# Swap by swap: a nanobody against an HTH LytTR-type domain

The target is an HTH LytTR-type domain-containing protein from Bacillota.

Target sequence: MDPKKVNPASHLPASRISINLGNERVFVKIEEIYYIEKAGRQTLIHCVNEKFKTRETLQELEQRLGTGFFRSHKSYIININRVERIVSFPGSSYYEVKFEDYKGKALLSRDRVHELTGLLER

Starting nanobody, numbered sequentially rather than by an antibody scheme: QVQLVESGGGLVQAGGSLRLSCAASGSNDSIGNAGWYRQAPGKQRDFLAVIFAYGIAIYADSVKGRFTISRDNAKNTAYLQMNSLKVEDTAVYYCAARLSSEGDELYWGQGTQVTVSS

Here is the predicted structure of the unmutated complex.
């Protein structure tokens, strides 16, 4: 296979993303990801059954995840298909993002609320 | 019936420091996400900082670098360390918090006065 070529069916959403863990590479089902966060020097990927740590950046992952994912904050990428609700702190510049059937939460910058709301309503 | 109680306010000279505390009483629930606000006379209440359960802190630009929010889970208390205080920091300071990561209700304290003299 030519590693630089994308197959002709690339217009379909990718079902998995390859994550480099250093000692191994895992193939994570995109539908199982809740959100991704910057955790110090590492990036933490929150999934249904486990969490993965990688040195890959949010920017690198964002470019590979596609349209089902949204950069909600400088430190967060969220899976828009798993968002349950958004909760504000009055007068703050951010919102807290809650996910269906998951206790973890992500951040959403106030200036990106309108864009996210538009995506969720489609 | 949860009550948030601020403490640590008072009179301080410009350039000085204060540490405010926000403790939850009347509940066995842990403080989840907690924030600090302030309100000067005749002005709207301003957001200052919030600390998330996972340790991420977000600050308003006006206090970034001078104020530090933190938490002590053993004491179920959030703190606001205020350094390099200015006269314009004079205000009533309020804490706001949600209890546990599963609760959505935002509780407010009664406020503590901070007065910075030149």
């Amino acid at each position: 296979m030519d590693p630089k070529k994308v197959n002709p069916a690339s217009h379909l959403p990718a079902s998995r993303i390859s994550i480099n863990l250093g000692n191994e590479r895992v193939f994570v089902k995109i539908e199982e990801i809740y959100y991704i966060e910057k955790a110090g020097r590492q990036t933490l990927i929150h999934c249904v059954n486990e969490k993965f740590k990688t040195r890959e950046t949010l920017q690198e992952l964002e470019q590979r995840l596609g349209t089902g994912f949204f950069r909600s904050h400088k430190s967060y990428i969220i899976n828009i298909n798993r968002v349950e609700r958004i909760v504000s702190f009055p007068g703050s510049s951010y919102y807290e993002v809650k996910f269906e059937d998951y206790k973890g939460k992500a951040l959403l910058s106030r200036d990106r609320v309108h864009e996210l709301t538009g995506l969720l309503e489609r | 019936q949860v009550q948030l109680v601020e403490s640590g306010g008072g009179l301080v000279q410009a350039g000085g420091s204060l540490r405010l505390s926000c403790a939850a009483s009347g509940s066995n629930d842990s403080i989840g996400n907690a924030g600090w606000y302030r309100q000067a006379p005749g002005k709207q209440r301003d957001f200052l900082a919030v600390i998330f359960a996972y340790g991420i802190a977000i600050y308003a630009d006006s206090v970034k670098g001078r104020f530090t929010i933190s938490r002590d889970n053993a004491k179920n208390t959030a703190y606001l360390q205020m350094n390099s205080l200015k006269v314009e920091d004079t205000a009533v300071y309020y804490c706001a918090a949600r209890l546990s990561s599963e609760g959505d209700e935002l509780y407010w304290g009664q406020g503590t006065q901070v007065t910075v003299s030149s």

All structures and binding outcomes here are computed predictions, and none has been measured.

## Round 1: R98Q and L106R

Swapping R98Q and L106R into the binder's CDR3 loop reduces predicted binding. The pair moves a positive charge along the loop and removes a hydrophobic side chain. Neither the start nor the variant is placed reliably on the target, so contacts cannot explain the result.

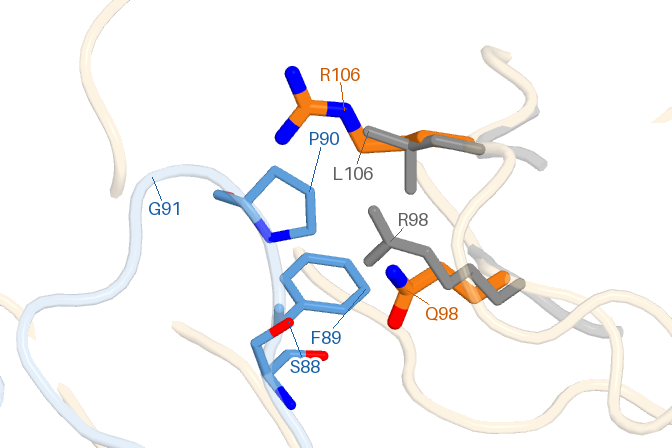
R98Q and L106R near target Ser88 to Gly91, with the old binder overlaid on the new pose, old side chains gray, new ones orange and target residues blue. These views use one predicted model apiece and draw its polar contacts as dashes; the text goes by what most predictions agree on, which may be fewer bonds.

## Round 2: R98W and L106R

R98W with L106R is expected to hurt binding. Position 98 is now large and aromatic, but the binding mode remains uncertain.

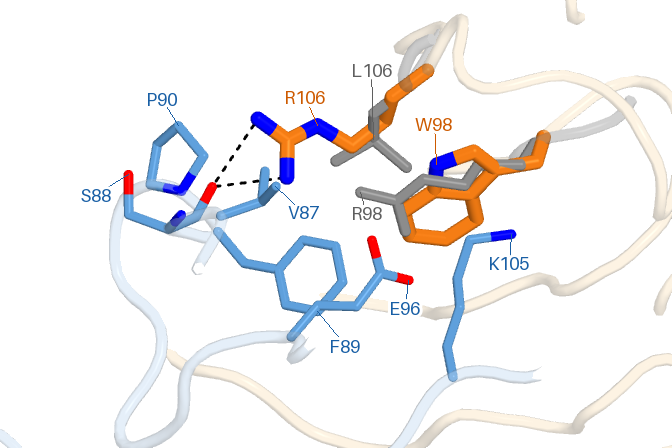
R98W and L106R near target Val87 to Pro90, Glu96 and Lys105, with the old binder overlaid on the new pose.

## Round 3: R98Y and L106I

With R98Y and L106I, predicted binding is reduced, although position 106 stays hydrophobic. Every variant so far removes binder Arg98, which may be the shared cost, but there is no dependable pose to check.

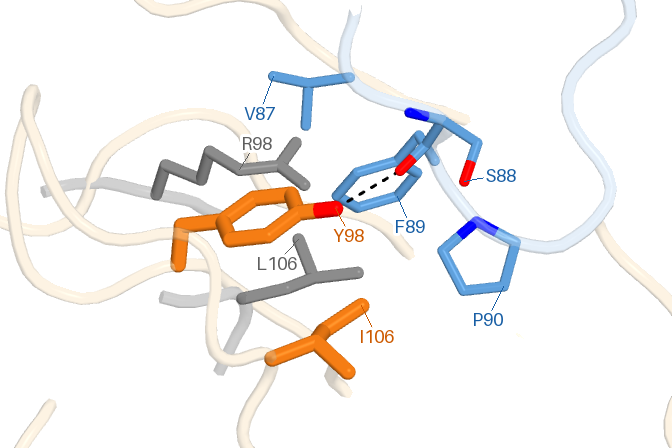
R98Y and L106I beside target Val87, Ser88, Phe89 and Pro90.

## Round 4: S101T and L106P

The CDR3 swaps S101T and L106P lower predicted binding. Proline restricts the backbone and might distort the loop, though the complex is too uncertain to tell. The starting design remains the baseline.

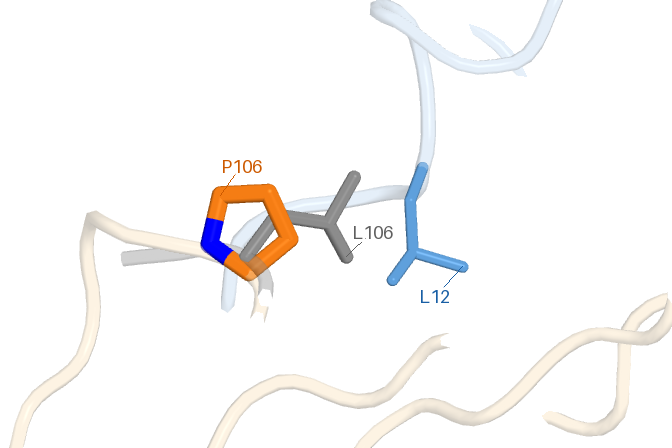
L106P near target Leu12, with the old binder overlaid on the new pose.

## Round 5: S100E and D104W

S100E and D104W, both in CDR3, improve predicted binding. The nanobody now adopts a credible pose, with its Trp104 against target Arg85, Val87 and Lys98, and its Glu100 just grazing target Lys103 and Lys105.

Tryptophan can cover valine and the hydrocarbon stems of basic residues, while glutamate complements their charge. Either swap could be responsible, and both enter the baseline.

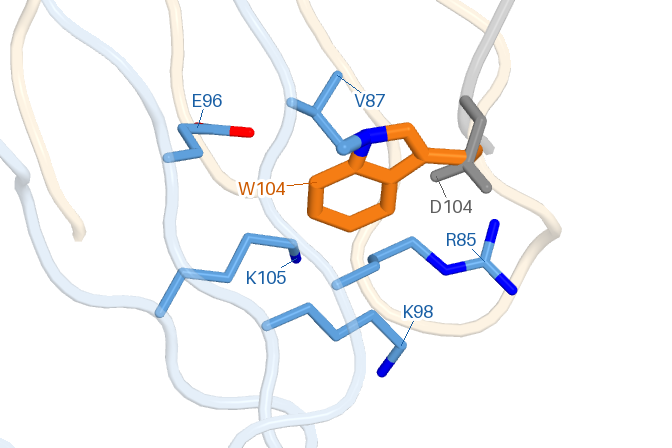
D104W among target Arg85, Val87, Glu96, Lys98 and Lys105.

## Round 6: Y54R and I58N

In CDR2, Y54R and I58N are expected to help binding. Binder Tyr54 lies against target Glu37, Leu44, His46 and Lys51, hydrogen bonding to the lysine. Arg54 trades this spread for a salt bridge with Glu37.

Binder Ile58 touches target Tyr94 and Leu107, whereas Asn58 rests on Ser93 and Tyr94 and hydrogen bonds to Ser92 and the Ser93 backbone. An amide plausibly suits this polar loop. Binder Phe52 also gains target Tyr94, and binder Ile56 gains target His73 and Leu107. Both swaps are kept.

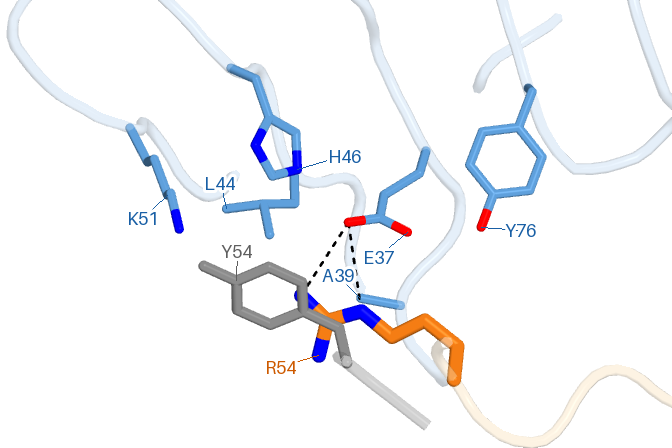
Y54R with target residues including Glu37, Leu44, His46 and Lys51.

## Round 7: N33L, I56L and S101A

Combining N33L, I56L and S101A, one in each CDR, reduces predicted binding. Binder Leu33 still meets target Phe89 but cannot make Asn33's hydrogen bond to target Glu96. Binder Leu56 keeps target Leu107 while losing His73 and Tyr76, and position 101 stays peripheral.

Elsewhere, binder Asn58 loses its bond to target Ser92, and binder Arg54 approaches the like-charged target Lys51. Any of these changes could contribute.

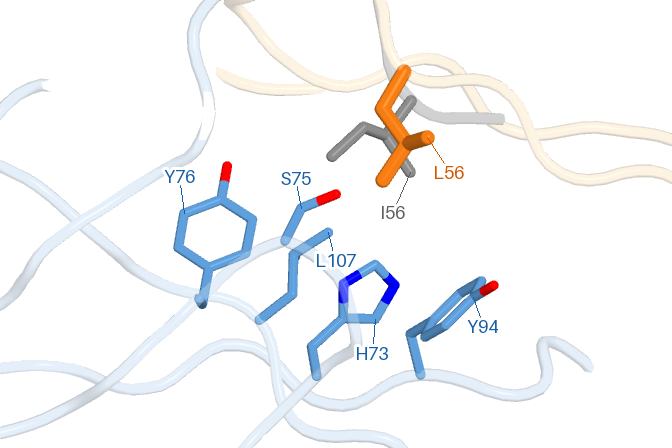
I56L near target His73, Ser75, Tyr76, Tyr94 and Leu107.

## Round 8: V50N and R98F

After V50N and R98F, predicted binding is greatly reduced. In the baseline, Val50 in CDR2 contacts target Phe89, and binder Arg98 hydrogen bonds to the backbone of target Ser88. The variant has no reliable pose, but asparagine is probably a poorer partner for the ring, and a phenylalanine side chain cannot donate that bond.

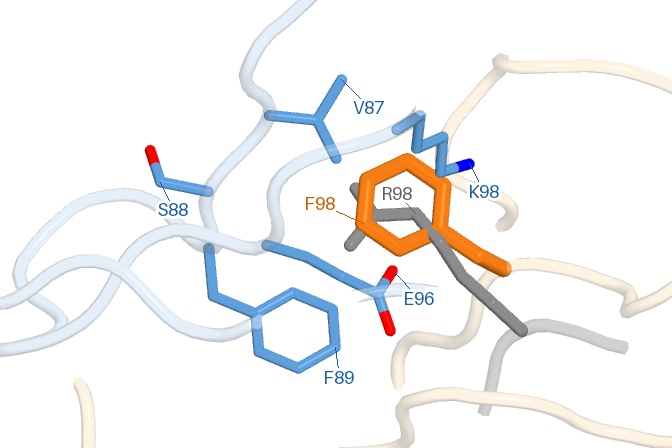
R98F near target Val87, Ser88, Phe89, Glu96 and Lys98.

## Round 9: N33H and R98Q

N33H plus R98Q is expected to hurt binding severely. Both replace hydrogen-bonding binder residues: Asn33 pairs with target Glu96, and Arg98 with the target's Ser88 backbone. The replacements are also polar, which suggests that geometry or charge matters, although their contacts cannot be established.

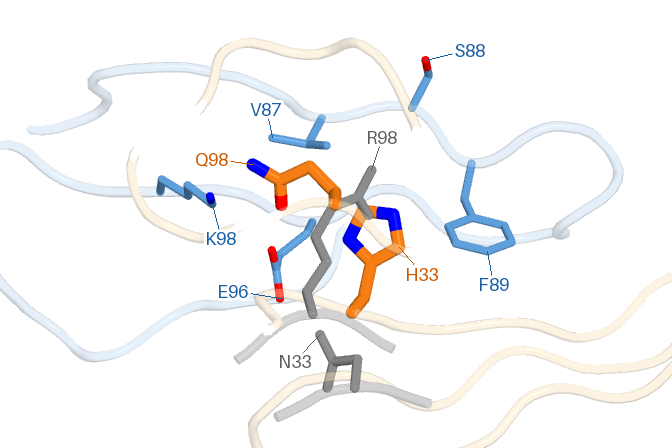
N33H and R98Q with target Val87, Ser88, Phe89, Glu96 and Lys98.

## Round 10: N58T and L106V

N58T and L106V sharply reduce predicted binding and leave the placement unresolved. Threonine may miss the bonds that binder Asn58 makes to target Ser92 and Ser93. Valine may fall short of target Phe89 and Pro90, which binder Leu106 reaches.

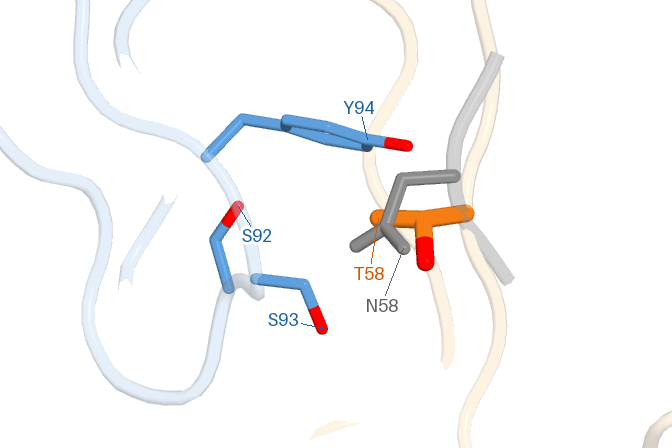
N58T beside target Ser92, Ser93 and Tyr94.

## Round 11: G35Y and R98T

With G35Y and R98T, predicted binding falls steeply, and no trustworthy pose emerges. Gly35 in CDR1 only brushes target Phe89, so a tyrosine there might crowd the ring out. Threonine is probably too short to replace binder Arg98's bond to target Ser88.

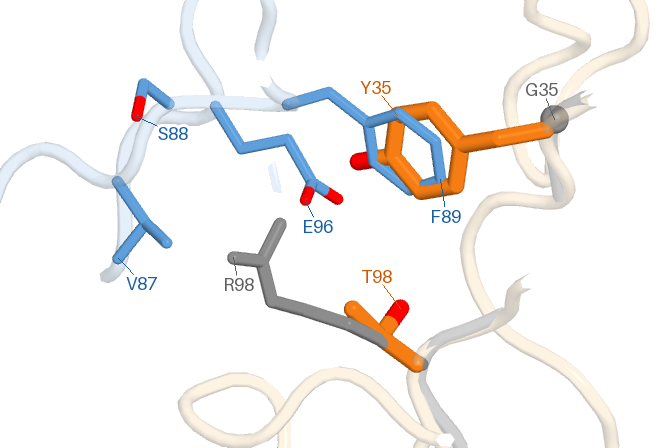
R98T and G35Y near target Val87, Ser88, Phe89 and Glu96, with the variant overlaid on the earlier design's pose.

## Round 12: R98Q and L106F

Pairing R98Q with L106F is expected to hurt binding. Binder Phe106 covers target Phe89 and Pro90 as leucine does. Binder Gln98 touches Phe89 but lacks the backbone bond to target Ser88, a likely cost. Packing also lapses between binder Tyr37, Arg54 and Ile56 and target Pro90, Glu37 and His73, respectively.

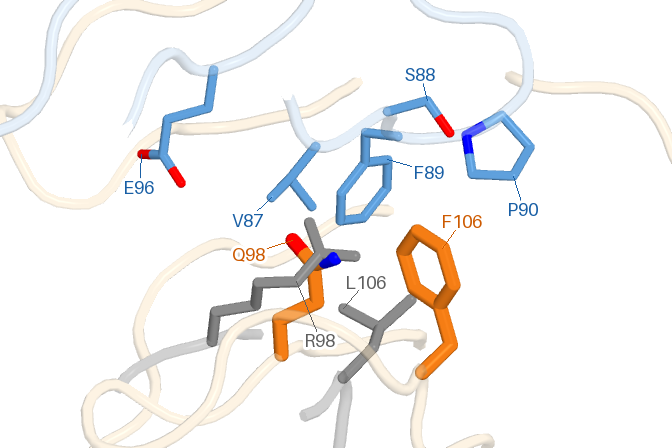
L106F and R98Q near target Val87 to Pro90 and Glu96.

## Round 13: N33D, F52T and N58T

N33D, F52T and N58T together reduce predicted binding. Binder Asp33 gains a salt bridge to target Lys105, but puts a negative charge beside target Glu96 in place of a hydrogen bond.

In CDR2, Phe52 spans target Tyr94, Glu96 and Leu107, while the smaller Thr52 reaches only Tyr94. Thr58 loses the hydrogen bonds to the target's serines. These losses, with some packing lost elsewhere, appear to outweigh the gains. The round 6 design is still the baseline.

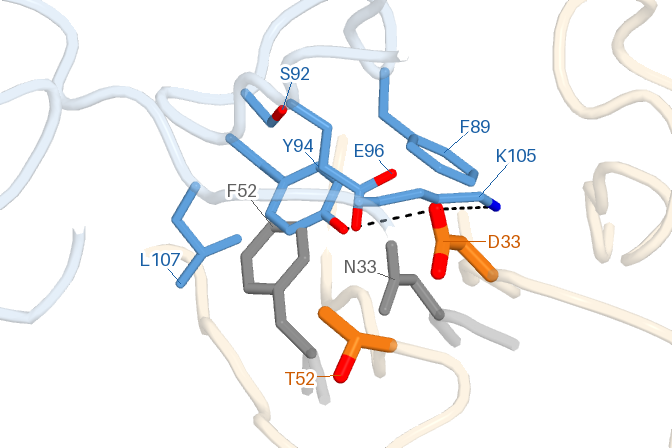
N33D and F52T among target Phe89, Ser92, Tyr94, Glu96, Lys105 and Leu107.

## Round 14: N33S and G103F

With N33S and G103F, predicted binding is improved. Binder Ser33 preserves both the contact with target Phe89 and the bond to Glu96. In CDR3, Gly103 scarcely reaches target Lys105, whereas Phe103 lies across Val87, Glu96, Lys98 and Lys105.

Binder Phe52 and Ala96 also gain target Phe89, and binder Arg98 gains target Val87, though a few other contacts disappear. The added ring is a plausible cause, but it is not tested alone. Both swaps carry forward.

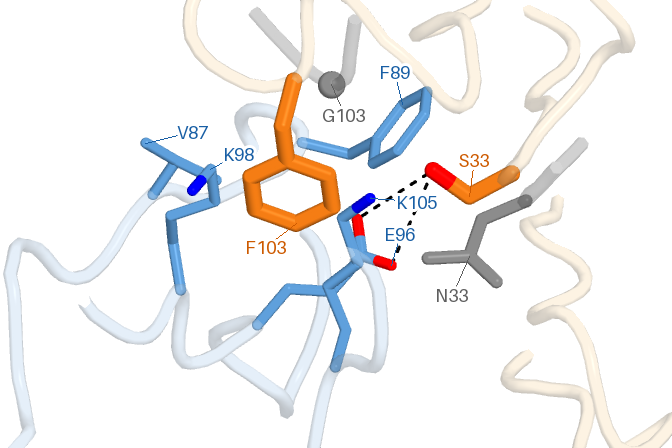
G103F and N33S with target Val87, Phe89, Glu96, Lys98 and Lys105.

## Round 15: V50I and F103L

V50I and F103L are expected to hurt binding. Binder Ile50 touches target Phe89 as valine does, but binder Phe52 loses that contact. Binder Leu103 retains target Lys98 and Lys105 while giving up Val87 and Glu96, suggesting that a flat ring covers this surface better.

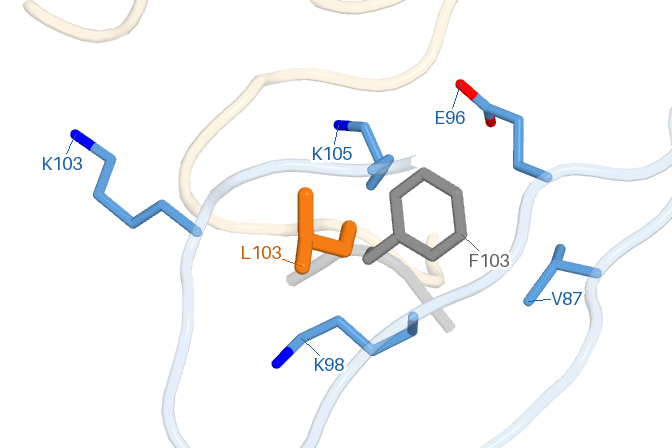
F103L near target Val87, Glu96, Lys98, Lys103 and Lys105.

## Round 16: G32S, A57T and W104I

G32S, A57T and W104I improve predicted binding. Position 32 in CDR1 has no lasting target contact before or after, and Thr57 in CDR2 adds only a glancing touch on target Tyr94.

In the baseline, binder Trp104 now rests only on target Arg85, while Ile104 reaches both Arg85 and Lys98. A compact side chain may fit better beside binder Phe103, though the other swaps could act through loop shape. All three join the baseline.

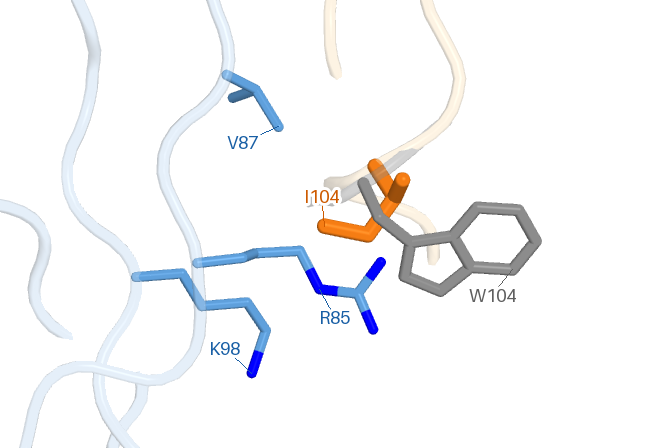
W104I beside target Arg85, Val87 and Lys98.

## Round 17: R98P and I104V

Under R98P and I104V, predicted binding is reduced. Binder Pro98 still contacts target Val87 and Phe89 but cannot bond to the Ser88 backbone. The shorter binder Val104 loses target Lys98 and only skims Arg85. Binder Ala96 and Phe103 also shed contacts, suggesting a looser CDR3 fit. Neither swap is kept.

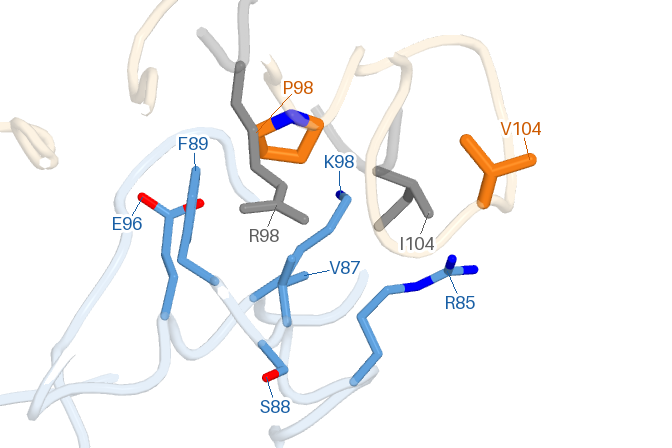
R98P and I104V near target Arg85, Val87 to Phe89, Glu96 and Lys98.

## The resulting design

The round 16 design is the best overall, with a confidently modelled interface and greatly improved predicted binding over the start. It carries G32S, N33S, Y54R, A57T, I58N, S100E, G103F and D104I.

Final sequence: QVQLVESGGGLVQAGGSLRLSCAASGSNDSISSAGWYRQAPGKQRDFLAVIFARGITNYADSVKGRFTISRDNAKNTAYLQMNSLKVEDTAVYYCAARLESEFIELYWGQGTQVTVSS

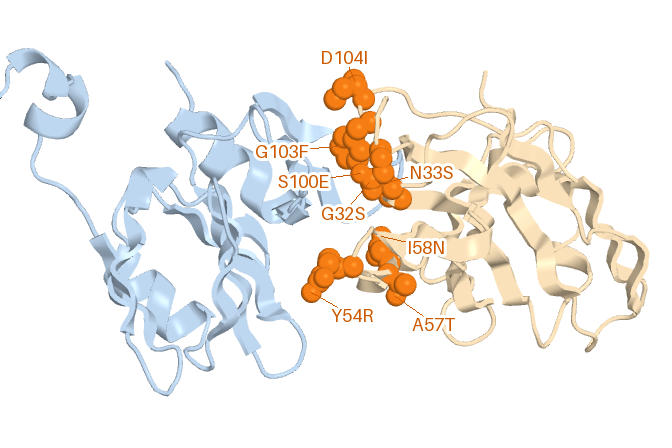
The whole final complex, with the target pale blue, the binder pale orange and side chains that differ from the start as orange spheres.

## What this target wants from a binder

The predictions favor enclosing target Phe89, here with binder Ser33, Val50, Phe52, Ala96, Arg98 and Leu106. Framework Tyr37 and Phe47 hold the adjoining target loop from Pro90 to Ser92.

On the target's strands, they favor hydrophobic cover. An aromatic ring at binder position 103 spans target Val87, Glu96 and Lys98, while isoleucine at 104 meets Arg85 and Lys98. Binder Phe52 and Ile56 share target Leu107.

They also favor well-matched polar partners: binder Arg98 for the target's Ser88 backbone, a small neutral hydrogen-bond donor at 33 for target Glu96, and Asn58 for target Ser92 and Ser93. Binder Arg54 and Glu100 supply opposite charges to target Glu37 and Lys105.

The predictions argue against replacing binder Arg98, since every variant without it fares worse. Other binder changes to avoid are leucine, histidine or aspartate at 33, bulk at 35, a polar residue at 50, threonine at 52 or 58, and valine at 104 or 106. Because the swaps all come in combinations, each single-position preference remains an inference.